Side-chain replacements in an antibody Fv designed against peptide synthetase Nrp

An arginine on one of the target's helices is the most distinctive residue of this site, ringed in the starting model by all three heavy-chain CDR loops. The target is the peptide synthetase Nrp from Nonomuraea, possibly a single domain of it, and the binder is an antibody Fv. All structures and binding outcomes here are computed predictions rather than measurements.

Target sequence: MKAEYEKEADRTAALVEIWREVLSPQDLDENSDLFEAGGTSMQVLEIVGRVSEVMDVDVRLRQIFEHTTPKSLSVFLGASQLKSRR

Starting Fv: VH: EVQLVESGPALVKPTQTLTLTCSFSGFSLSTSDVAASWIRQPPGKALEWLALIMILTKNDYITYSSSLKTRLTISKDTSKSQVVLTMTNMDPVDTATYYCARIDDSDEPIGLGFDLWGRGTLVTVSS VL: QPVLTQPPSASGTPGQRVTISCSGSSSNNAVLIFSWYQQVPGTAPKLLIYGNTKRASGVPDRFSGSKSATSASLAISGLQSEDEADYYCAAAAFGEDILIVFGGGTKLTVL

Structure prediction before any mutation:
Amino acid sequence: MKAEYEKEADRTAALVEIWREVLSPQDLDENSDLFEAGGTSMQVLEIVGRVSEVMDVDVRLRQIFEHTTPKSLSVFLGASQLKSRR
Amino acid sequence: EVQLVESGPALVKPTQTLTLTCSFSGFSLSTSDVAASWIRQPPGKALEWLALIMILTKNDYITYSSSLKTRLTISKDTSKSQVVLTMTNMDPVDTATYYCARIDDSDEPIGLGFDLWGRGTLVTVSS
Amino acid sequence: QPVLTQPPSASGTPGQRVTISCSGSSSNNAVLIFSWYQQVPGTAPKLLIYGNTKRASGVPDRFSGSKSATSASLAISGLQSEDEADYYCAAAAFGEDILIVFGGGTKLTVL
């Protein structure tokens, strides 16, 4: 994971931006569930790609289905030893 | 060795509800990342996907074939390491071998291949 | 739900290269991720290719998969008599929900 995302607050803010870009409503926040916001499986696939690229981590599809808010995914990524994509 | 075994009735009458059970051996549904599907094959015909379950810690993710959605329910019984399919209002055209299969999502972000299949169980619906 | 179309049959002689096509319908705004299965008559299907191009464990490297837009292709090089089987493409279609669809199957005959 890139060094600029070691702090949970920075990681969460980046994930909120990914949610907003992919799902479109601009009033989404760190607690916004992607499916409650109307997210589709195509948009989940896009989130997988963007999180992996932005943070340089190997995120699996299952992990997005498990952690459906920016905050919950941020906490998971911080606790994990995910492989770098590099 | 991890194995899948389908079980259920060999013969059902039209209008009856079919219940099929897929038993997993060699691992536990409560501690393993498991995604599974039911697929059927009428004699001499193509494979047809029926349902998907991705087992998650909170709410499972479940989808169904669009044409059969109103007749299908997929569920789990973690205490028995089983995935269960029910199909209502059976008709002679539903005669097929029914397979359960595991979806490998452990080593590829979006792979979704059926890497392990049961032997299948033939269900005949006679008029 | 998308439709996958395969030729109903294909043939080749030992040593040749054979390709089997899988054409996706143009319904639309779903991302397709392909897999391929071999089915010997009287047995369950066996995974050959997943994630469009990746070989499953134990599958010889003479089997290869490719994707272009909404279509996929399975290539079998160095054809052997044991390759005589039915071959199915499948796709995970990422649209509203994840749906799975199989092609109609291709019967490969080795002459």

Numbering is sequential along each chain, not by an antibody scheme. The arginine is target Arg62, and the site also takes in target Arg60, Glu66, Ser41 and the nonpolar Met42, Leu45, Leu61 and Phe65. Each round compares a replacement with the parent sequence, the best design up to that point.

In round 1, predicted binding strength for heavy-chain p.Tyr61Arg is far lower than for the parent sequence. This CDR-H2 tyrosine packs against target Phe65, whereas the arginine variant cannot be placed on the target with confidence. A flexible, charged side chain is presumably a poor substitute for an aromatic ring beside a phenylalanine. Tyr61 stays.

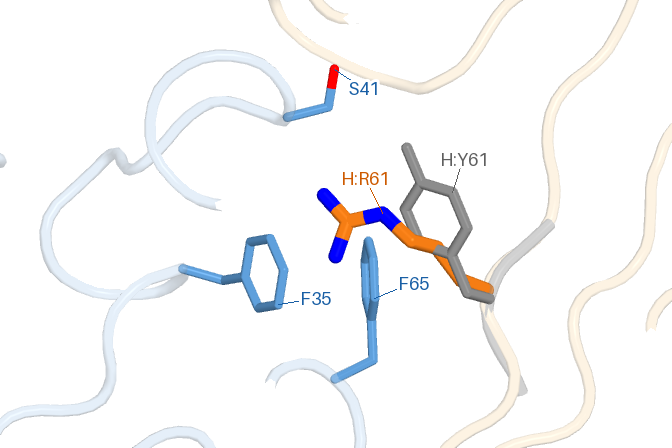
Heavy-chain p.Tyr61Arg laid onto the parent pose near target Phe35, Ser41 and Phe65, with the old side chain gray, the new one orange and target residues blue, as in all the close-ups. Only one of the repeated predictions is pictured each time, with dashes for its possible hydrogen bonds; the text counts only contacts that most of the models share.

In round 2, heavy-chain p.Val34Ile probably makes little difference to predicted binding. Both residues at this CDR-H1 position hydrogen-bond to target Arg62 through the backbone, which may be why an extra methylene group matters so little. The parent sequence keeps valine.

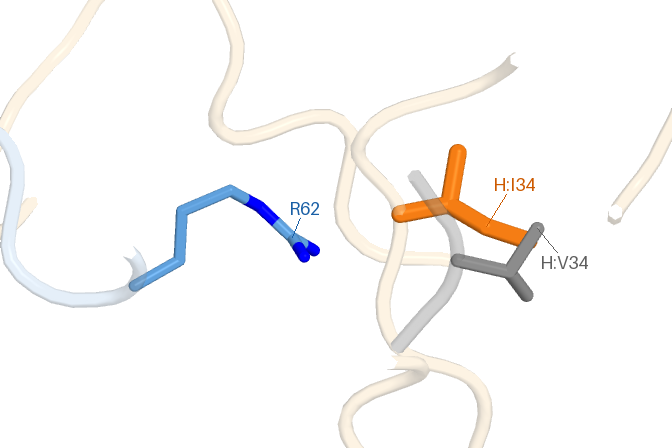
Heavy-chain p.Val34Ile with target Arg62.

In round 3, the computed binding outcome for heavy-chain p.Leu56Val, relative to the parent sequence, is a loss. Leu56, in CDR-H2, rests against target Phe65 and Glu66, and with valine the pose becomes uncertain. Valine is also nonpolar, but it is shorter and branches nearer the backbone, so it may fail to fill the same space. Leucine is retained.

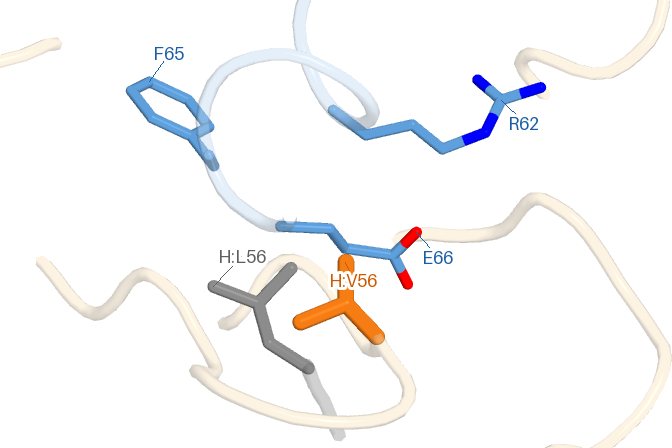
Heavy-chain p.Leu56Val with target Arg62, Phe65 and Glu66.

In round 4, the modelled interface after light-chain p.Phe94Asp is plausibly much less stable. The CDR-L3 phenylalanine lies against target Ser41, Leu45 and Leu61, while the aspartate variant yields no reliable pose. The likely cost is twofold: a broad nonpolar surface disappears, and a carboxylate that prefers water is set beside two leucines. The replacement is dropped.

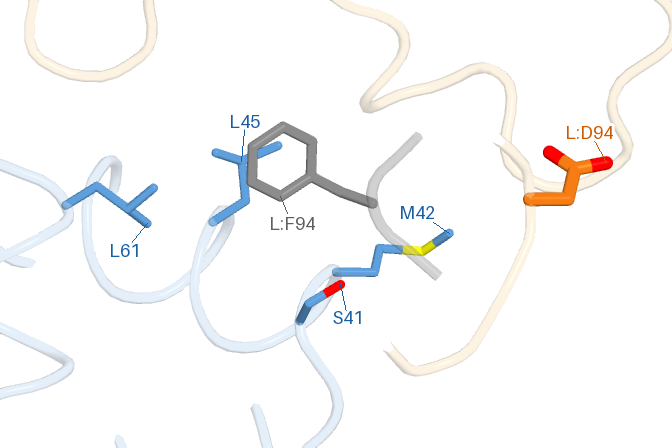
Light-chain p.Phe94Asp laid onto the parent pose, with target Ser41, Met42, Leu45 and Leu61.

In round 5, the predicted affinity of heavy-chain p.Leu56Asp is severely compromised. Leucine's packing on target Phe65 and Glu66 gives way to a complex with no dependable arrangement. Aspartate offers little to the phenyl ring and could repel the glutamate, which may explain why it fares worse than valine. The parent sequence is unchanged.

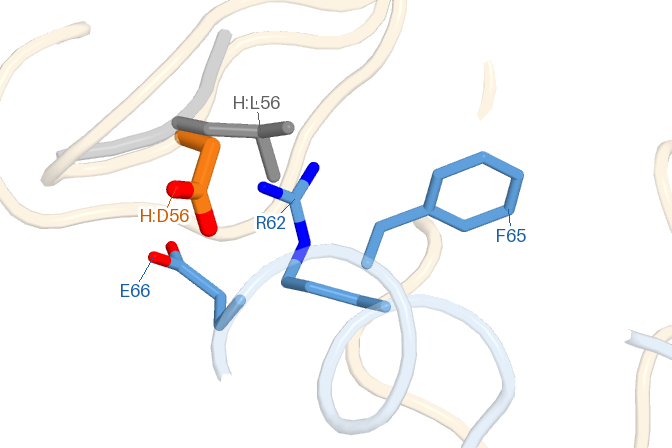
Heavy-chain p.Leu56Asp laid onto the parent pose, with target Arg62, Phe65 and Glu66.

In round 6, the heavy-chain p.Asp33Arg variant seems, by prediction, to bind far more weakly than the parent sequence. Asp33, in CDR-H1, forms a salt bridge with target Arg60 and packs against Arg62. The variant has no trustworthy pose, as might be expected when a charge pair is broken and a positive group is placed next to two target arginines. Aspartate remains.

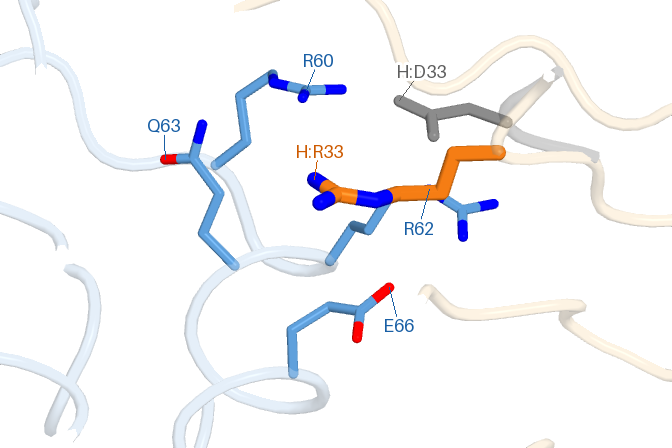
Heavy-chain p.Asp33Arg laid onto the parent pose, with target Arg60, Arg62, Gln63 and Glu66.

In round 7, light-chain p.Asn29Asp is expected to leave binding about where it was. This CDR-L1 residue only grazes target Met42, whether as asparagine or as aspartate. The shape is nearly conserved, and the new charge is perhaps too peripheral to count. It is not carried forward.

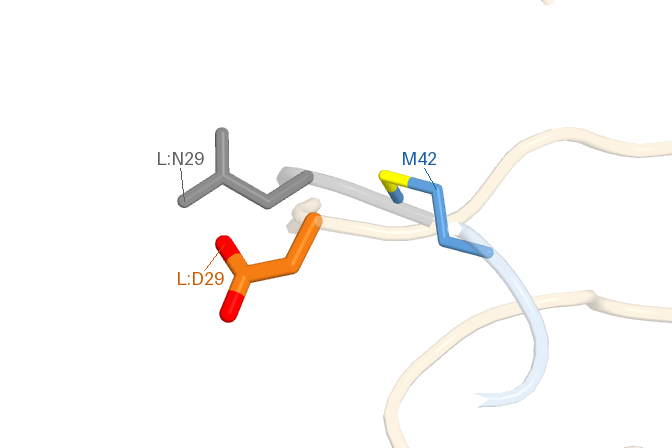
Light-chain p.Asn29Asp with target Met42.

In round 8, the predicted outcome for heavy-chain p.Thr57Ala, set against the parent sequence, is a wash. Thr57, in CDR-H2, meets target Glu66 through a backbone hydrogen bond, a side-chain hydrogen bond and packing. Alanine keeps only the backbone bond, which suggests that the threonine side chain adds little overall, perhaps because water can satisfy the glutamate equally well. With nothing gained, threonine stays.

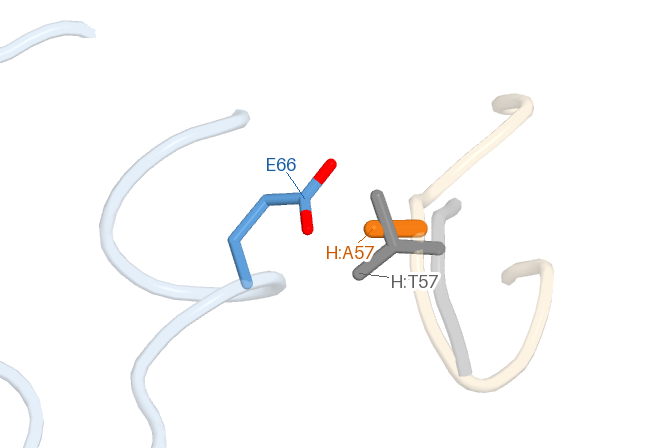
Heavy-chain p.Thr57Ala with target Glu66.

In round 9, heavy-chain p.Leu56His gives an interface that is computed to be far less stable. Leucine's contacts with target Phe65 and Glu66 are again succeeded by an unresolved pose. Histidine has bulk, but its ring is flat and polar. Taken with valine and aspartate, this implies that the position needs both leucine's shape and its nonpolar character, and leucine is kept.

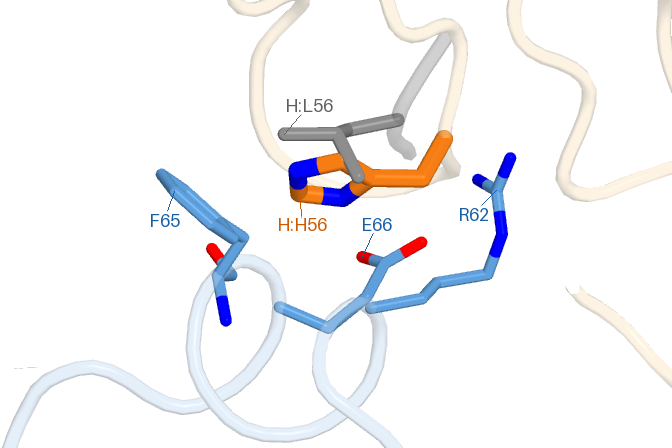
Heavy-chain p.Leu56His laid onto the parent pose, with target Arg62, Phe65 and Glu66.

In round 10, modelled affinity for heavy-chain p.Asp105Glu is compromised. The CDR-H3 aspartate forms a salt bridge with target Arg62. Glutamate preserves that bridge, packs against the same arginine and adds a backbone hydrogen bond to target Arg60, so the contacts do not explain the loss. The longer, more flexible side chain may be harder to accommodate. Asp105 stays.

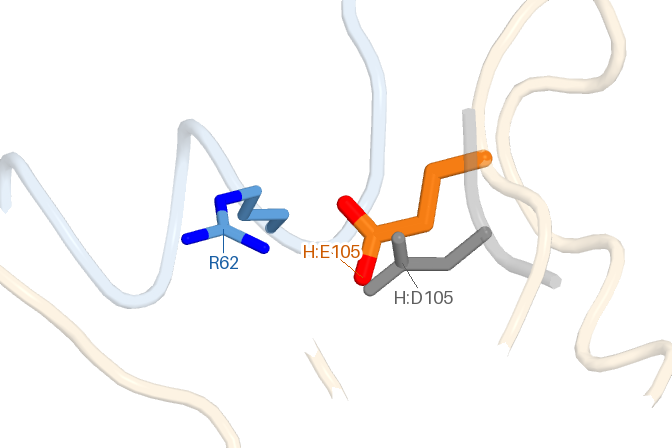
Heavy-chain p.Asp105Glu with target Arg62.

In round 11, computed binding strength for heavy-chain p.Tyr61Asp falls far below that of the parent sequence. Tyrosine packs on target Phe65, but the aspartate variant finds no convincing placement. Since charges of either sign fare badly here, the common cause is probably the loss of a neutral aromatic surface. The replacement is discarded.

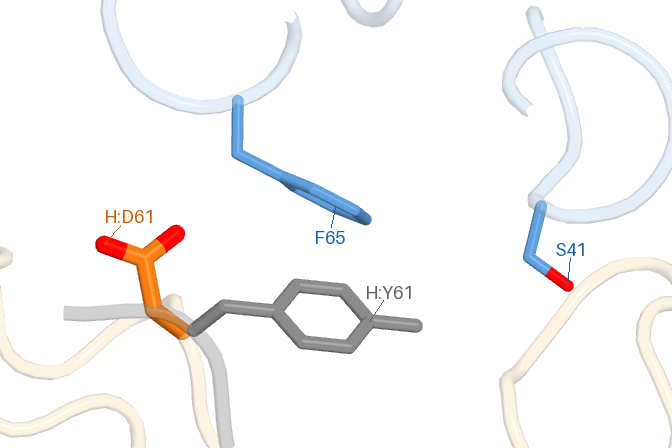
Heavy-chain p.Tyr61Asp laid onto the parent pose, with target Ser41 and Phe65.

In round 12, light-chain p.Asn52Asp is predicted to improve binding greatly. Neither residue at this CDR-L2 position makes a consistent contact with the target, so the contacts cannot account for the gain. An effect on the neighbouring loops, or a longer-range attraction to the target's arginines, is conceivable but speculative. The variant becomes the parent sequence.

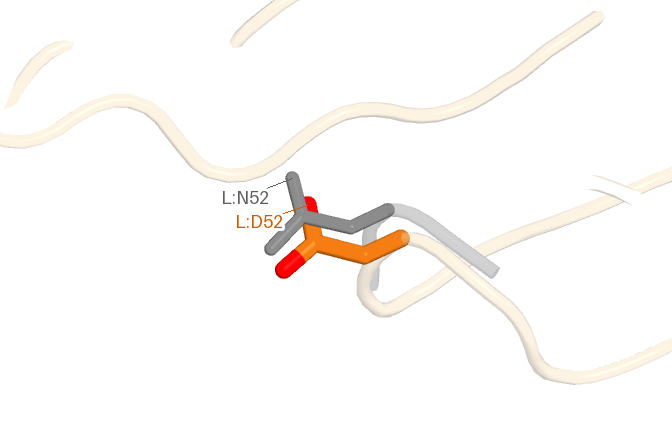
Light-chain p.Asn52Asp, with no target residue near enough to be drawn.

In round 13, the modelled binding outcome for heavy-chain p.Ala35Ser, compared with the new parent sequence, is a gain. Alanine at this CDR-H1 position merely brushes target Arg62, whereas serine hydrogen-bonds to it. A hydroxyl adds little bulk and appears to give the arginine one more polar partner without crowding it. Ser35 is carried forward alongside light-chain Asp52.

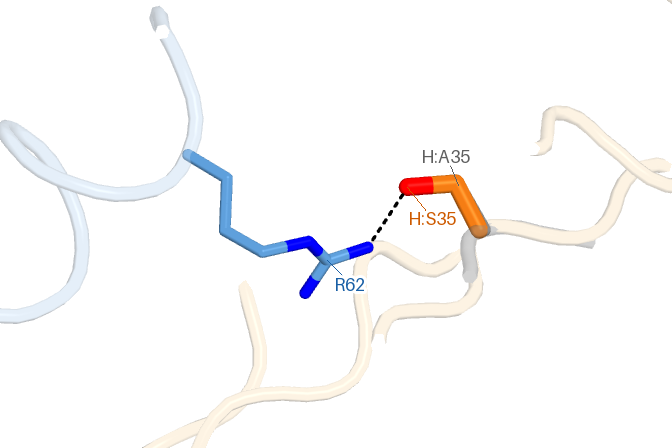
Heavy-chain p.Ala35Ser with target Arg62.

In round 14, heavy-chain p.Asp33Arg, now made in the updated parent sequence, leaves the predicted interface much less stable. Aspartate's salt bridge with target Arg60 and its packing on Arg62 dwindle to a glancing contact with Arg62. Heavy-chain Asp105 also loses a salt bridge that it has by now formed with Arg60. The reversed charge thus seems to disturb the surrounding network as well as its own pairing, and Asp33 is retained.

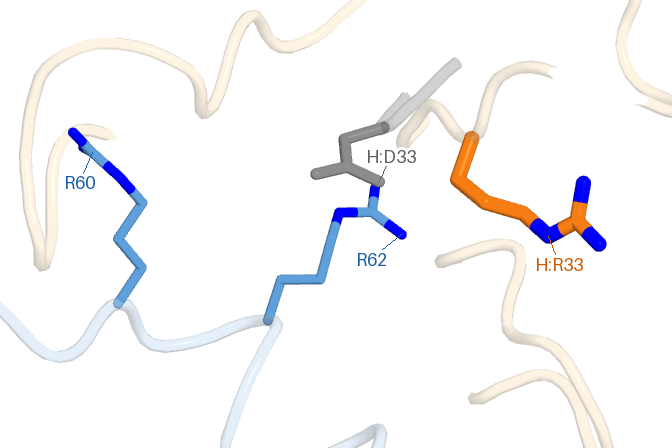
Heavy-chain p.Asp33Arg with target Arg60 and Arg62.

In round 15, expected affinity for heavy-chain p.Ser30Ala is essentially unaltered. Neither serine nor alanine at this CDR-H1 position has any lasting contact with the target, so the hydroxyl apparently has no part in the interface. The parent sequence keeps serine.

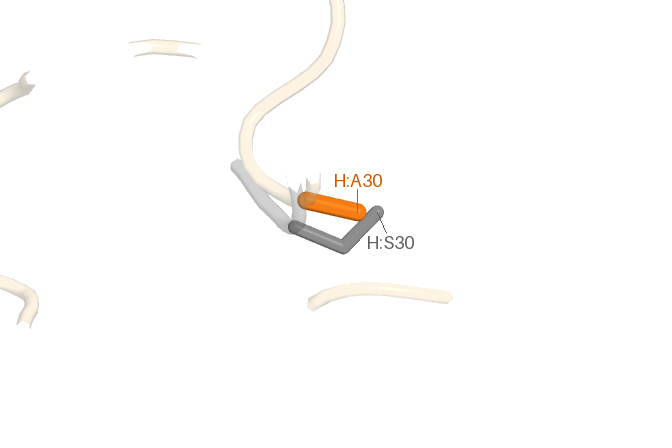
Heavy-chain p.Ser30Ala, with no target residue within drawing range.

In round 16, predicted binding strength for heavy-chain p.Ile110Val seems level with that of the parent sequence. Both residues pack from CDR-H3 against target Leu45. Valine keeps the branched, nonpolar character of isoleucine, and the missing carbon seems dispensable. Isoleucine is left in place.

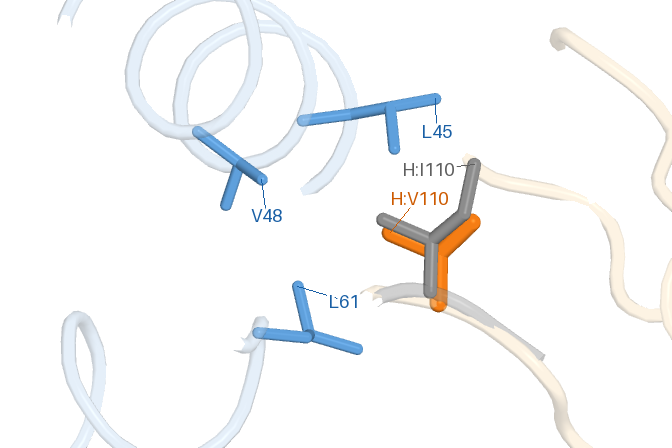
Heavy-chain p.Ile110Val with target Leu45, Val48 and Leu61.

The best design overall carries light-chain p.Asn52Asp and heavy-chain p.Ala35Ser. Its interface is modelled with confidence, and it is predicted to bind far better than the starting Fv.

Final Fv: VH: EVQLVESGPALVKPTQTLTLTCSFSGFSLSTSDVSASWIRQPPGKALEWLALIMILTKNDYITYSSSLKTRLTISKDTSKSQVVLTMTNMDPVDTATYYCARIDDSDEPIGLGFDLWGRGTLVTVSS VL: QPVLTQPPSASGTPGQRVTISCSGSSSNNAVLIFSWYQQVPGTAPKLLIYGDTKRASGVPDRFSGSKSATSASLAISGLQSEDEADYYCAAAAFGEDILIVFGGGTKLTVL

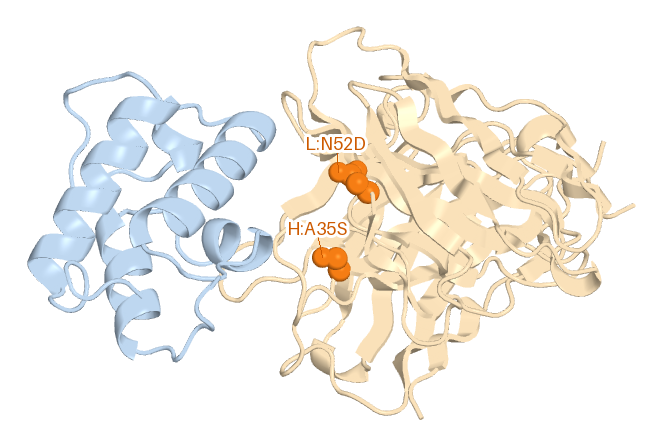
The whole final complex, with the target pale blue, the binder pale orange and the side chains that differ from the start as orange spheres.

Against this target, the predictions favor acidic and small polar side chains around Arg60 and Arg62. Heavy-chain Asp33 pairs with Arg60, heavy-chain Asp105 bridges both arginines in the final model, and heavy-chain Ser35 adds a hydrogen bond to Arg62. They also favor aspartate at light-chain position 52, although no direct contact explains it.

The nonpolar part of the site appears to want well-fitted nonpolar or aromatic partners: heavy-chain Leu56 and Tyr61 against target Phe65, and light-chain Phe94 against target Leu45 and Leu61. Backbone hydrogen bonds from light-chain Gly95, Glu96 and Asp97 to target Ser41, and from heavy-chain Pro109 to target Leu61, also line the interface, though these positions are untested. Modest changes are tolerated, without predicted benefit, at heavy-chain positions 30, 34, 57 and 110 and light-chain position 29. The changes that the predictions argue against are a positive charge at heavy-chain position 33, a longer acid at heavy-chain position 105, a shorter or polar residue at heavy-chain position 56, and a charged side chain in place of heavy-chain Tyr61 or light-chain Phe94.